Scientist: The target is an acyl-CoA thioesterase from a Clostridiaceae bacterium: MGEQNDIPGVPDARDFSSERDHGAMVKKRSDSHTEHVQIVMYRHTNGSGRLFGGALLEMIDVVGAICARRHAENQVTTVAIDHLSFRAPAELNSTILLVSEIDSVGNTSMKVRVSTFVETLDGKREEINIAYLTYVALDDNNCPTRVPRLLEDLPGGEGSRT

The starting binder is a nanobody, numbered sequentially along its chain: QVQLVESGGGSVQAGGSLRLSCAASGSTSRIFLMGWYRQAPGKQRELVAAITINGRTNYADFVKGRFTISRDNAKNTVYLQMNSLKPEDTAVYYCKADKLPEDDYLLTIEYWGQGTQVTVSS

Predicted complex (target, then binder):
Amino acid sequence: MGEQNDIPGVPDARDFSSERDHGAMVKKRSDSHTEHVQIVMYRHTNGSGRLFGGALLEMIDVVGAICARRHAENQVTTVAIDHLSFRAPAELNSTILLVSEIDSVGNTSMKVRVSTFVETLDGKREEINIAYLTYVALDDNNCPTRVPRLLEDLPGGEGSRT
Amino acid sequence: QVQLVESGGGSVQAGGSLRLSCAASGSTSRIFLMGWYRQAPGKQRELVAAITINGRTNYADFVKGRFTISRDNAKNTVYLQMNSLKPEDTAVYYCKADKLPEDDYLLTIEYWGQGTQVTVSS
């Protein structure tokens, strides 16, 4: 008998629970793509006329968590900020755009890349920050739960989006 | 490795209160969930309360508002405030921490404390 954790007691139609097995799902990276646009207001600065790093980090974590929730179809919690690269400041009254997408998935975890741009009035975007954050999906009992696979990771799936 | 040290257990009369503490030390980065479990003699270990790093809490039904879990992220410590204690709350209480390894394809790692005895006499 070949023992695998996911095979004994194969469910029939009468044995399913109301909760879906998200580990069996496949989703596209684009299904969770999340953007946030914000004008840097005075409250986002600390009197310097520049976006305060703490305020930006909060925006990054929120956008990243929403991206992770959309993929997981469950609540999520932040595990770590794995990398944070500041390239340039943002001034008061600047338009900033935060763009998030799933970088990779583990069993119960998701790594999300969040890029922050300053958008100039002519519509050009200059990347000012890149962050990588790790989230874990949690079920209704606050237990780690499996997340969907990425279609882009499967053989014969749609190619990775650059 | 993560070490979990529980304290605050002891004996109390029914209706009394106790506060359990669990301090995490060692390689505590990427701990995302901590909680309390209990085990009475001859019974299976059961969840009492859990809390995420973001403060989301979960309680077993038998708690019915008598217990409150909280955490101090700066100290890597979780607390269980236990009020209106009943004799059926008598058990060894274990702290648990869940950590995500650096390799995301590995399962989460569970760490357990040694347990602290709570005895509630009538």
């Amino acid at each position: 008998m070949g023992e695998q954790n996911d095979i004994p007691g194969v469910p029939d139609a009468r044995d399913f629970s109301s909760e879906r097995d998200h580990g069996a799902m496949v989703k596209k990276r684009s299904d969770s793509h999340t953007e946030h646009v914000q004008i840097v207001m005075y409250r986002h600065t600390n009197g310097s006329g520049r976006l305060f790093g703490g305020a930006l980090l909060e925006m990054i974590d929120v956008v990243g968590a929403i991206c992770a929730r959309r993929h997981a179809e469950n609540q999520v919690t932040t595990v770590a900020i794995d990398h944070l690269s500041f390239r340039a400041p943002a001034e008061l009254n600047s338009t900033i755009l935060l763009v998030s997408e799933i970088d990779s998935v583990g069993n119960t975890s998701m790594k999300v890349r969040v890029s922050t741009f300053v958008e100039t009035l002519d519509g050009k975007r200059e990347e000012i920050n890149i962050a990588y954050l790790t989230y874990v999906a949690l079920d209704d009992n606050n237990c780690p739960t499996r997340v969907p696979r990425l279609l882009e990771d499967l053989p014969g799936g749609e190619g990775s989006r650059t | 490795q993560v070490q979990l040290v529980e304290s605050g257990g002891g004996s109390v009369q029914a209706g009394g209160s106790l506060r359990l503490s669990c301090a995490a030390s060692g390689s505590t980065s990427r701990i995302f969930l901590m909680g309390w479990y209990r085990q009475a003699p001859g019974k299976q270990r059961e969840l009492v309360a859990a809390i995420t790093i973001n403060g989301r809490t979960n309680y077993a039904d038998f708690v019915k508002g008598r217990f409150t879990i909280s955490r101090d992220n700066a100290k890597n410590t979780v607390y269980l405030q236990m009020n209106s204690l009943k004799p059926e709350d008598t058990a060894v209480y274990y702290c648990k921490a869940d950590k995500l390894p650096e390799d995301d394809y590995l399962l989460t790692i569970e760490y357990w404390g040694q347990g602290t005895q709570v005895t509630v006499s009538s």

Colleague: Every structure and binding outcome here is computed rather than measured.

Scientist: How would serine 29 to phenylalanine plus alanine 50 to asparagine change the interaction? The binder's Ser29 has no steady contact, and Ala50, in CDR2, just grazes the target's Asn142.

Colleague: The pair is predicted to strengthen it greatly, so this mutant becomes the template for further substitutions. Asn50 hydrogen-bonds to the target's Asn142 and the backbone of Asn141. Phe29 finds no steady partner, so those bonds are the likelier cause, though neither substitution is tested alone.

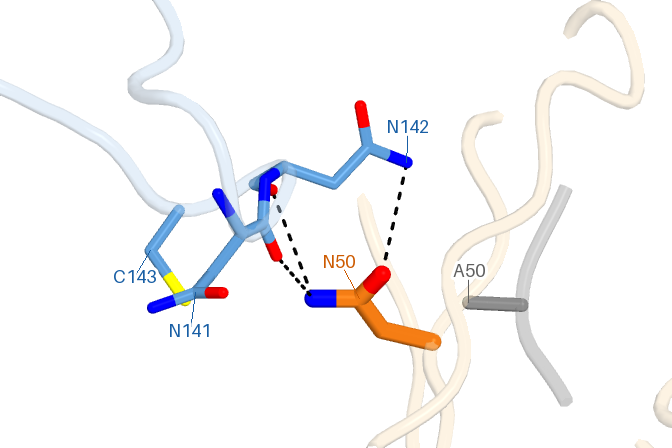
Alanine 50 (gray) to asparagine (orange), with target Asn141, Asn142 and Cys143 in blue. Only one of the repeated predictions is pictured each time, with dashes for its possible hydrogen bonds; some don't hold up in repeat predictions, and the text doesn't count them.

Scientist: In CDR3, Leu107 rests against the target's Asn107. Is the leucine 107 to aspartate mutant predicted to bind more tightly than the template?

Colleague: Yes, more tightly in the prediction, and it becomes the template. Asp107 keeps the contact and adds a hydrogen bond, while Asn50 now also packs against target Asn142. A carboxylate probably suits the neighboring amide better than a hydrocarbon does.

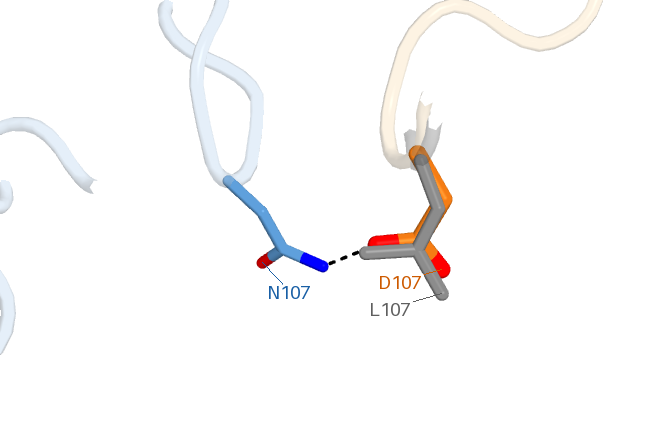
Leucine 107 to aspartate, beside target Asn107.

Scientist: With phenylalanine 32 to leucine and asparagine 50 to valine, would you expect a stronger or weaker binder? Phe32, in CDR1, lies against target Thr77, Val79, Val136 and Pro144, and Asn50 bonds to Asn141 and Asn142.

Colleague: Much weaker, as modelled, so the template stays. No reliable bound structure emerges. Leucine may cover that largely nonpolar patch less fully, and valine's side chain cannot hydrogen-bond. Either could be responsible.

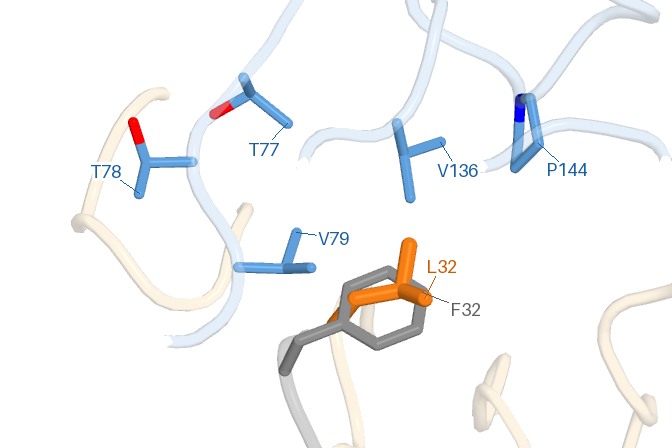
Phenylalanine 32 to leucine, with target Thr77, Thr78, Val79, Val136 and Pro144.

Scientist: Does isoleucine 51 to threonine with threonine 108 to tyrosine favor binding or disfavor it? Ile51 skims target Asn142, and the binder's Thr108 hardly reaches the target's Thr108 and Pro144.

Colleague: The prediction favors it, and both join the template. Tyr108 packs against target Arg14, Thr108 and Pro144, while Thr51 remains marginal. Binder Leu33 also gains contact with Pro144, and Asn50 bonds to the backbone of Asn142. The ring plausibly fills space that threonine leaves open, though Thr51 may contribute.

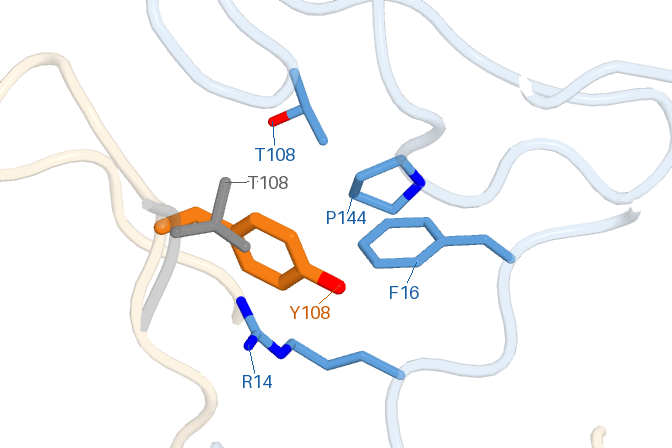
Threonine 108 to tyrosine, with the old binder laid onto the new pose, near target Arg14, Phe16, Thr108 and Pro144.

Scientist: Tell me how tyrosine 108 to aspartate alters the interaction, given that ring's contacts with target Arg14, Thr108 and Pro144.

Colleague: The computed interaction is sharply diminished, with no dependable pose, and Tyr108 stays. Aspartate could in principle pair with arginine, but this site seems to need the broad packing surface of a ring.

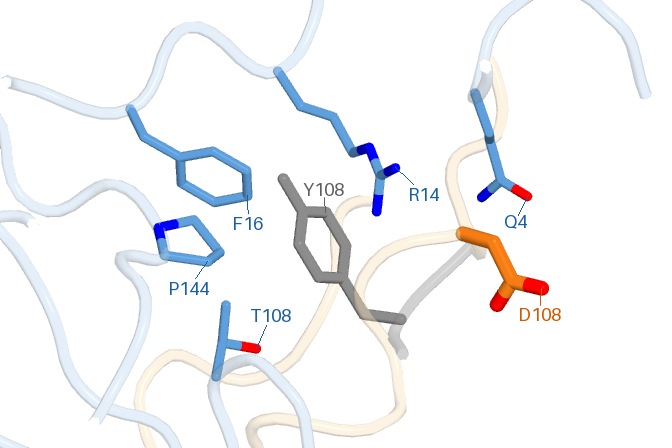
Tyrosine 108 to aspartate, overlaid on the template's pose, with target Gln4, Arg14, Phe16, Thr108 and Pro144.

Scientist: How would asparagine 50 to alanine plus leucine 106 to glutamate change things? Asn50 bonds to target Asn141 and Asn142, and Leu106 shares a backbone hydrogen bond with target Asn107.

Colleague: They are expected to weaken binding greatly, so neither is kept. The mutant cannot be placed with confidence. Alanine gives up the side-chain bonds, but the starting design docks with Ala50, so the new charge at 106 may matter too.

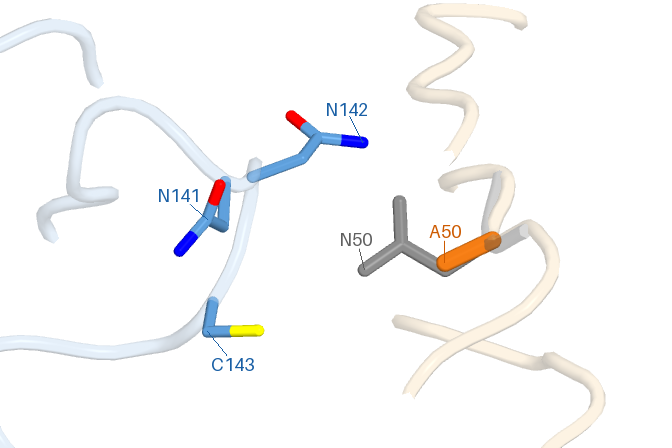
Asparagine 50 to alanine, overlaid on the template's pose, with target Asn141, Asn142 and Cys143.

Scientist: Is a mutant with arginine 30 to phenylalanine and phenylalanine 32 to tyrosine expected to bind more tightly? Arg30 touches target Val79 and Ala80 and forms a salt bridge with Asp82. Phe32 now covers Val79, Val136 and Pro144.

Colleague: No, far less tightly by prediction, and the template stands. Phe30 touches only Ala80, Tyr32 keeps the same partners, and binder Thr52 loses its contact with target Thr77. The missing salt bridge is a likely cost, and a hydroxyl on a nonpolar patch may be another.

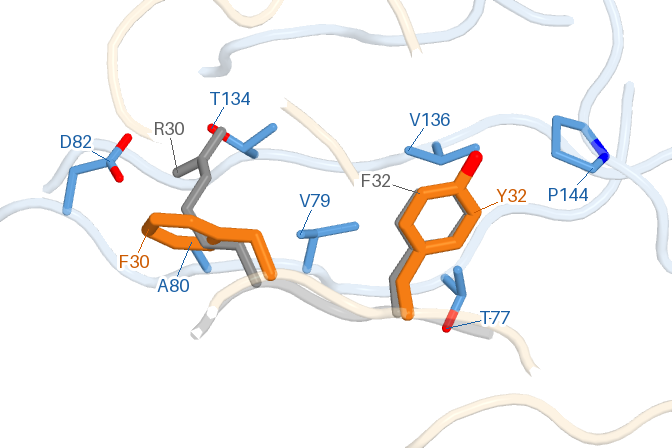
Arginine 30 to phenylalanine and phenylalanine 32 to tyrosine, near target Val79, Ala80, Asp82, Val136 and Pro144.

Scientist: In the current template, Asp107 touches target Asn107 and also forms a salt bridge with Arg14. Is aspartate 107 to leucine predicted to make a stronger or weaker binder?

Colleague: Weaker, as computed, so aspartate stays. Leu107 holds no steady contact, and binder Arg56 loses its hydrogen bond to the backbone of target Val76. Both directions of this swap suggest that the site prefers a polar, negatively charged partner.

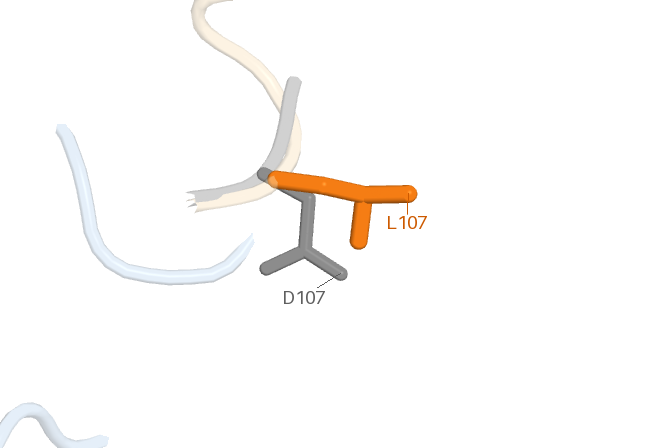
Aspartate 107 to leucine, with the old binder laid onto the new pose and no target residue close enough to draw.

Scientist: Do arginine 30 to tyrosine and aspartate 98 to asparagine favor binding? Arg30 meets target Val79, Ala80 and Asp82, while Asp98 only brushes Pro144.

Colleague: They disfavor it in the model and are dropped. Tyr30 still packs against Val79 and Ala80 but has no salt bridge, and Asn98 stays peripheral. Packing alone may not replace arginine's charge, although an effect from position 98 cannot be excluded.

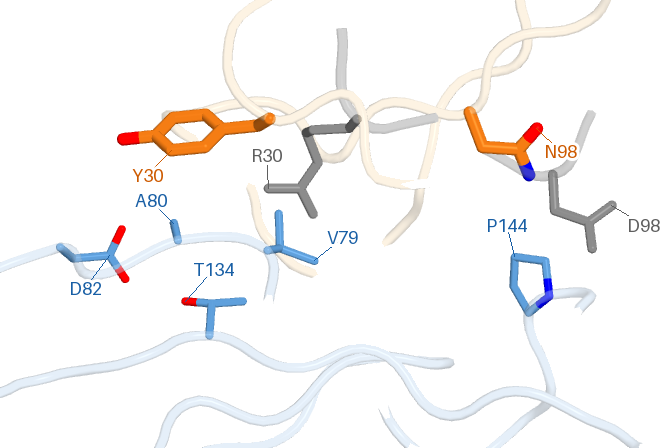
Arginine 30 to tyrosine and aspartate 98 to asparagine, with target Val79, Ala80, Asp82, Thr134 and Pro144.

Scientist: Tell me what arginine 30 to glycine with tyrosine 108 to proline does. The arginine lies along the target strand carrying Asp82, and the tyrosine against target Arg14, Thr108 and Pro144.

Colleague: The predicted interaction is diminished, and the template is unchanged. Gly30 scarcely reaches Val79, and Pro108 keeps only Pro144. Other contacts shift, including a new salt bridge from binder Asp104 to target Lys111, but the gains apparently fail to replace two large side chains.

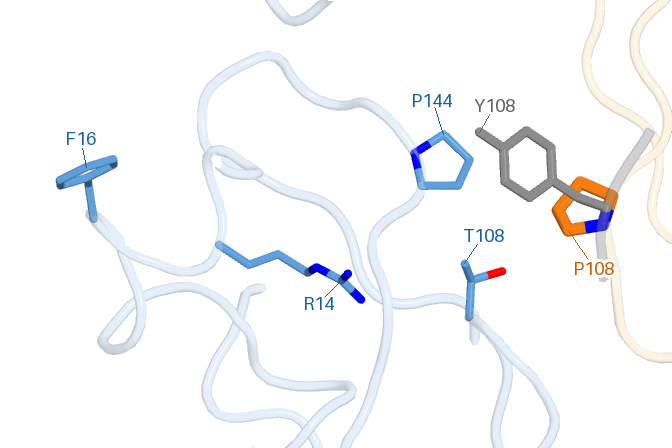
Tyrosine 108 to proline, with target Arg14, Phe16, Thr108 and Pro144.

Scientist: How would asparagine 58 to phenylalanine plus aspartate 107 to tyrosine change the interaction? Asn58 touches target Asn141 and Asn142 and bonds to the backbone of Asn141. Asp107 engages target Arg14 and Asn107.

Colleague: They would weaken it, the prediction says, so neither carries forward. Phe58 spreads over target Asp140, Asn141 and Asn142 without the hydrogen bond, while Tyr107 loses the salt bridge and just grazes Asn107. Added bulk seems a poor exchange for polar pairings on these loops.

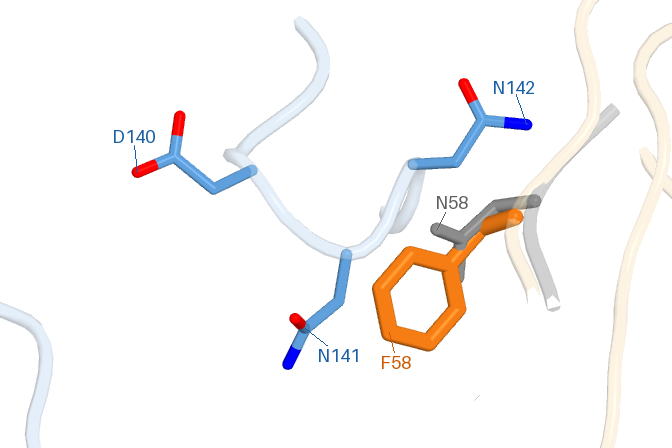
Asparagine 58 to phenylalanine, with target Asp140, Asn141 and Asn142.

Scientist: Leu33 sits against target Pro144. Is the leucine 33 to arginine mutant predicted to bind more tightly than the template?

Colleague: No, its modelled binding is far weaker, and leucine stays. There is no trustworthy pose to inspect, but a long, charged side chain probably fits badly against the nonpolar proline ring.

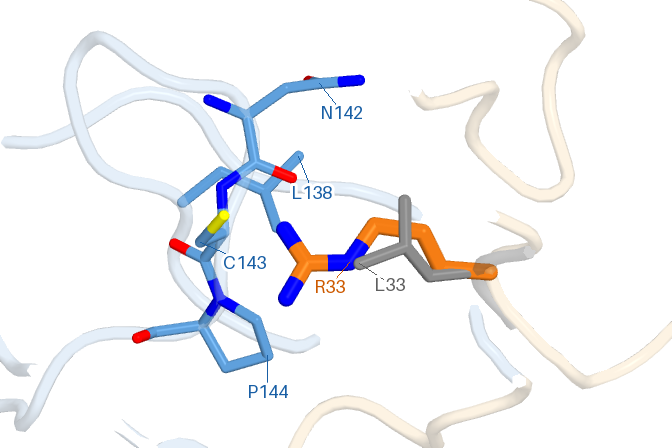
Leucine 33 to arginine, overlaid on the template's pose, with target Leu138, Asn142, Cys143 and Pro144.

Scientist: Is the binder expected to be stronger or weaker with aspartate 98 to glutamate and tyrosine 105 to leucine? Asp98 skims target Pro144, while Tyr105 leans on target Lys111 and makes a backbone hydrogen bond to Ser109.

Colleague: Much weaker, by prediction, so both are set aside. No convincing complex emerges. Leucine could still make a backbone bond, so the ring's packing along the lysine may be what matters, or the longer glutamate may disturb CDR3.

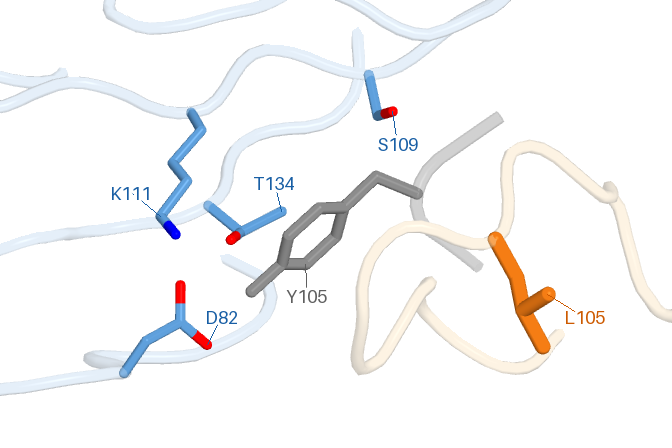
Tyrosine 105 to leucine, overlaid on the template's pose, with target Asp82, Ser109, Lys111 and Thr134.

Scientist: Does arginine 30 to histidine with tyrosine 108 to leucine favor binding or disfavor it? Arg30 pairs with target Asp82 beside Val79 and Ala80, and Tyr108 spans target Arg14, Thr108 and Pro144.

Colleague: It strongly disfavors it in the computation, and the template holds. His30 retains only Ala80 and Leu108 only Pro144, so the lost salt bridge and ring packing probably outweigh some new CDR3 contacts. The contacts don't explain why this fares worse than glycine and proline at the same positions.

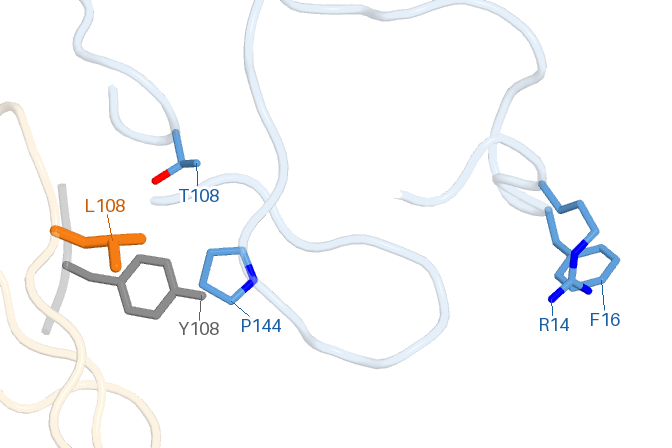
Tyrosine 108 to leucine, with target Arg14, Phe16, Thr108 and Pro144.

Scientist: Tell me how phenylalanine 32 to tryptophan alters the interaction, where the present ring meets target Val79, Val136 and Pro144.

Colleague: The predicted interaction is greatly diminished, so Phe32 stays. Trp32 keeps those partners and adds target Thr77 and Leu138, and a few contacts form elsewhere. However, binder Arg30, Leu33 and Thr52 lose their packing on Val79, Pro144 and Thr77, respectively. The larger ring may crowd its neighbors out of place.

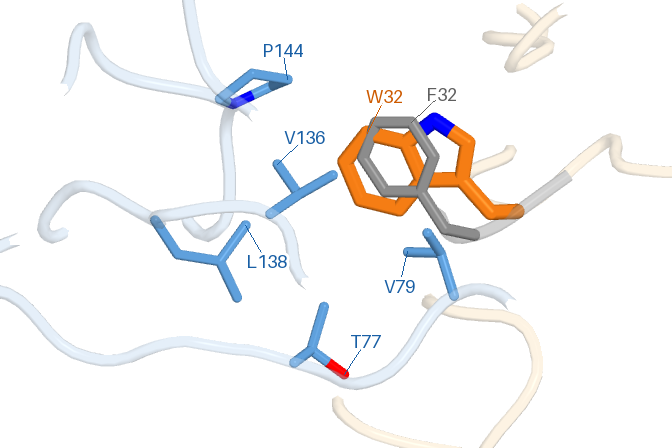
Phenylalanine 32 to tryptophan, with target Thr77, Val79, Val136, Leu138 and Pro144.

Scientist: Which design comes out best overall?

Colleague: The template carrying Phe29, Asn50, Thr51, Asp107 and Tyr108, which has a confidently modelled interface and is predicted to bind far better than the start: QVQLVESGGGSVQAGGSLRLSCAASGSTFRIFLMGWYRQAPGKQRELVANTTINGRTNYADFVKGRFTISRDNAKNTVYLQMNSLKPEDTAVYYCKADKLPEDDYLDYIEYWGQGTQVTVSS

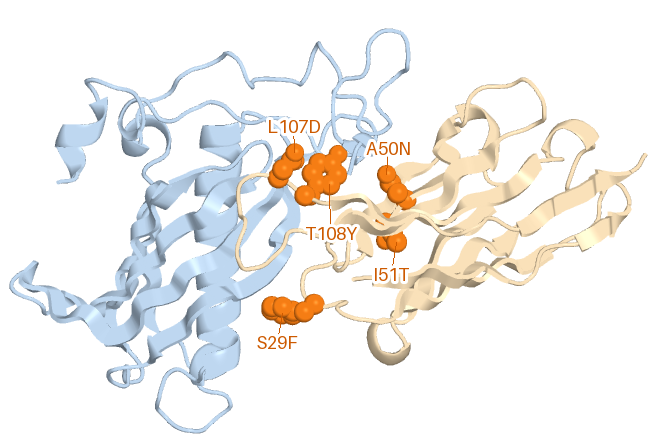
The final complex, with the target pale blue, the binder pale orange and the side chains that differ from the start as orange spheres.

Scientist: What does this target want from a binder?

Colleague: The predictions favor a closely fitted nonpolar center, with the binder's Phe32, Leu33 and Tyr108 around target Pro144, and Phe32 extending to Val79 and Val136. Around it they favor matched polar groups: binder Arg30 for target Asp82, Asp107 for target Arg14 and Asn107, and the small amides of Asn50 and Asn58 for the loop at Asn141 and Asn142. CDR3 adds backbone hydrogen bonds and lays Tyr105 against target Lys111.

Single substitutions support the choices at binder positions 32, 33, 107 and 108, while the rest are inferred from pairs and contacts. The predictions argue against charge at 33 or 108, against trading polar pairings for hydrophobic bulk, and against enlarging Phe32, even when the larger ring touches more of the target.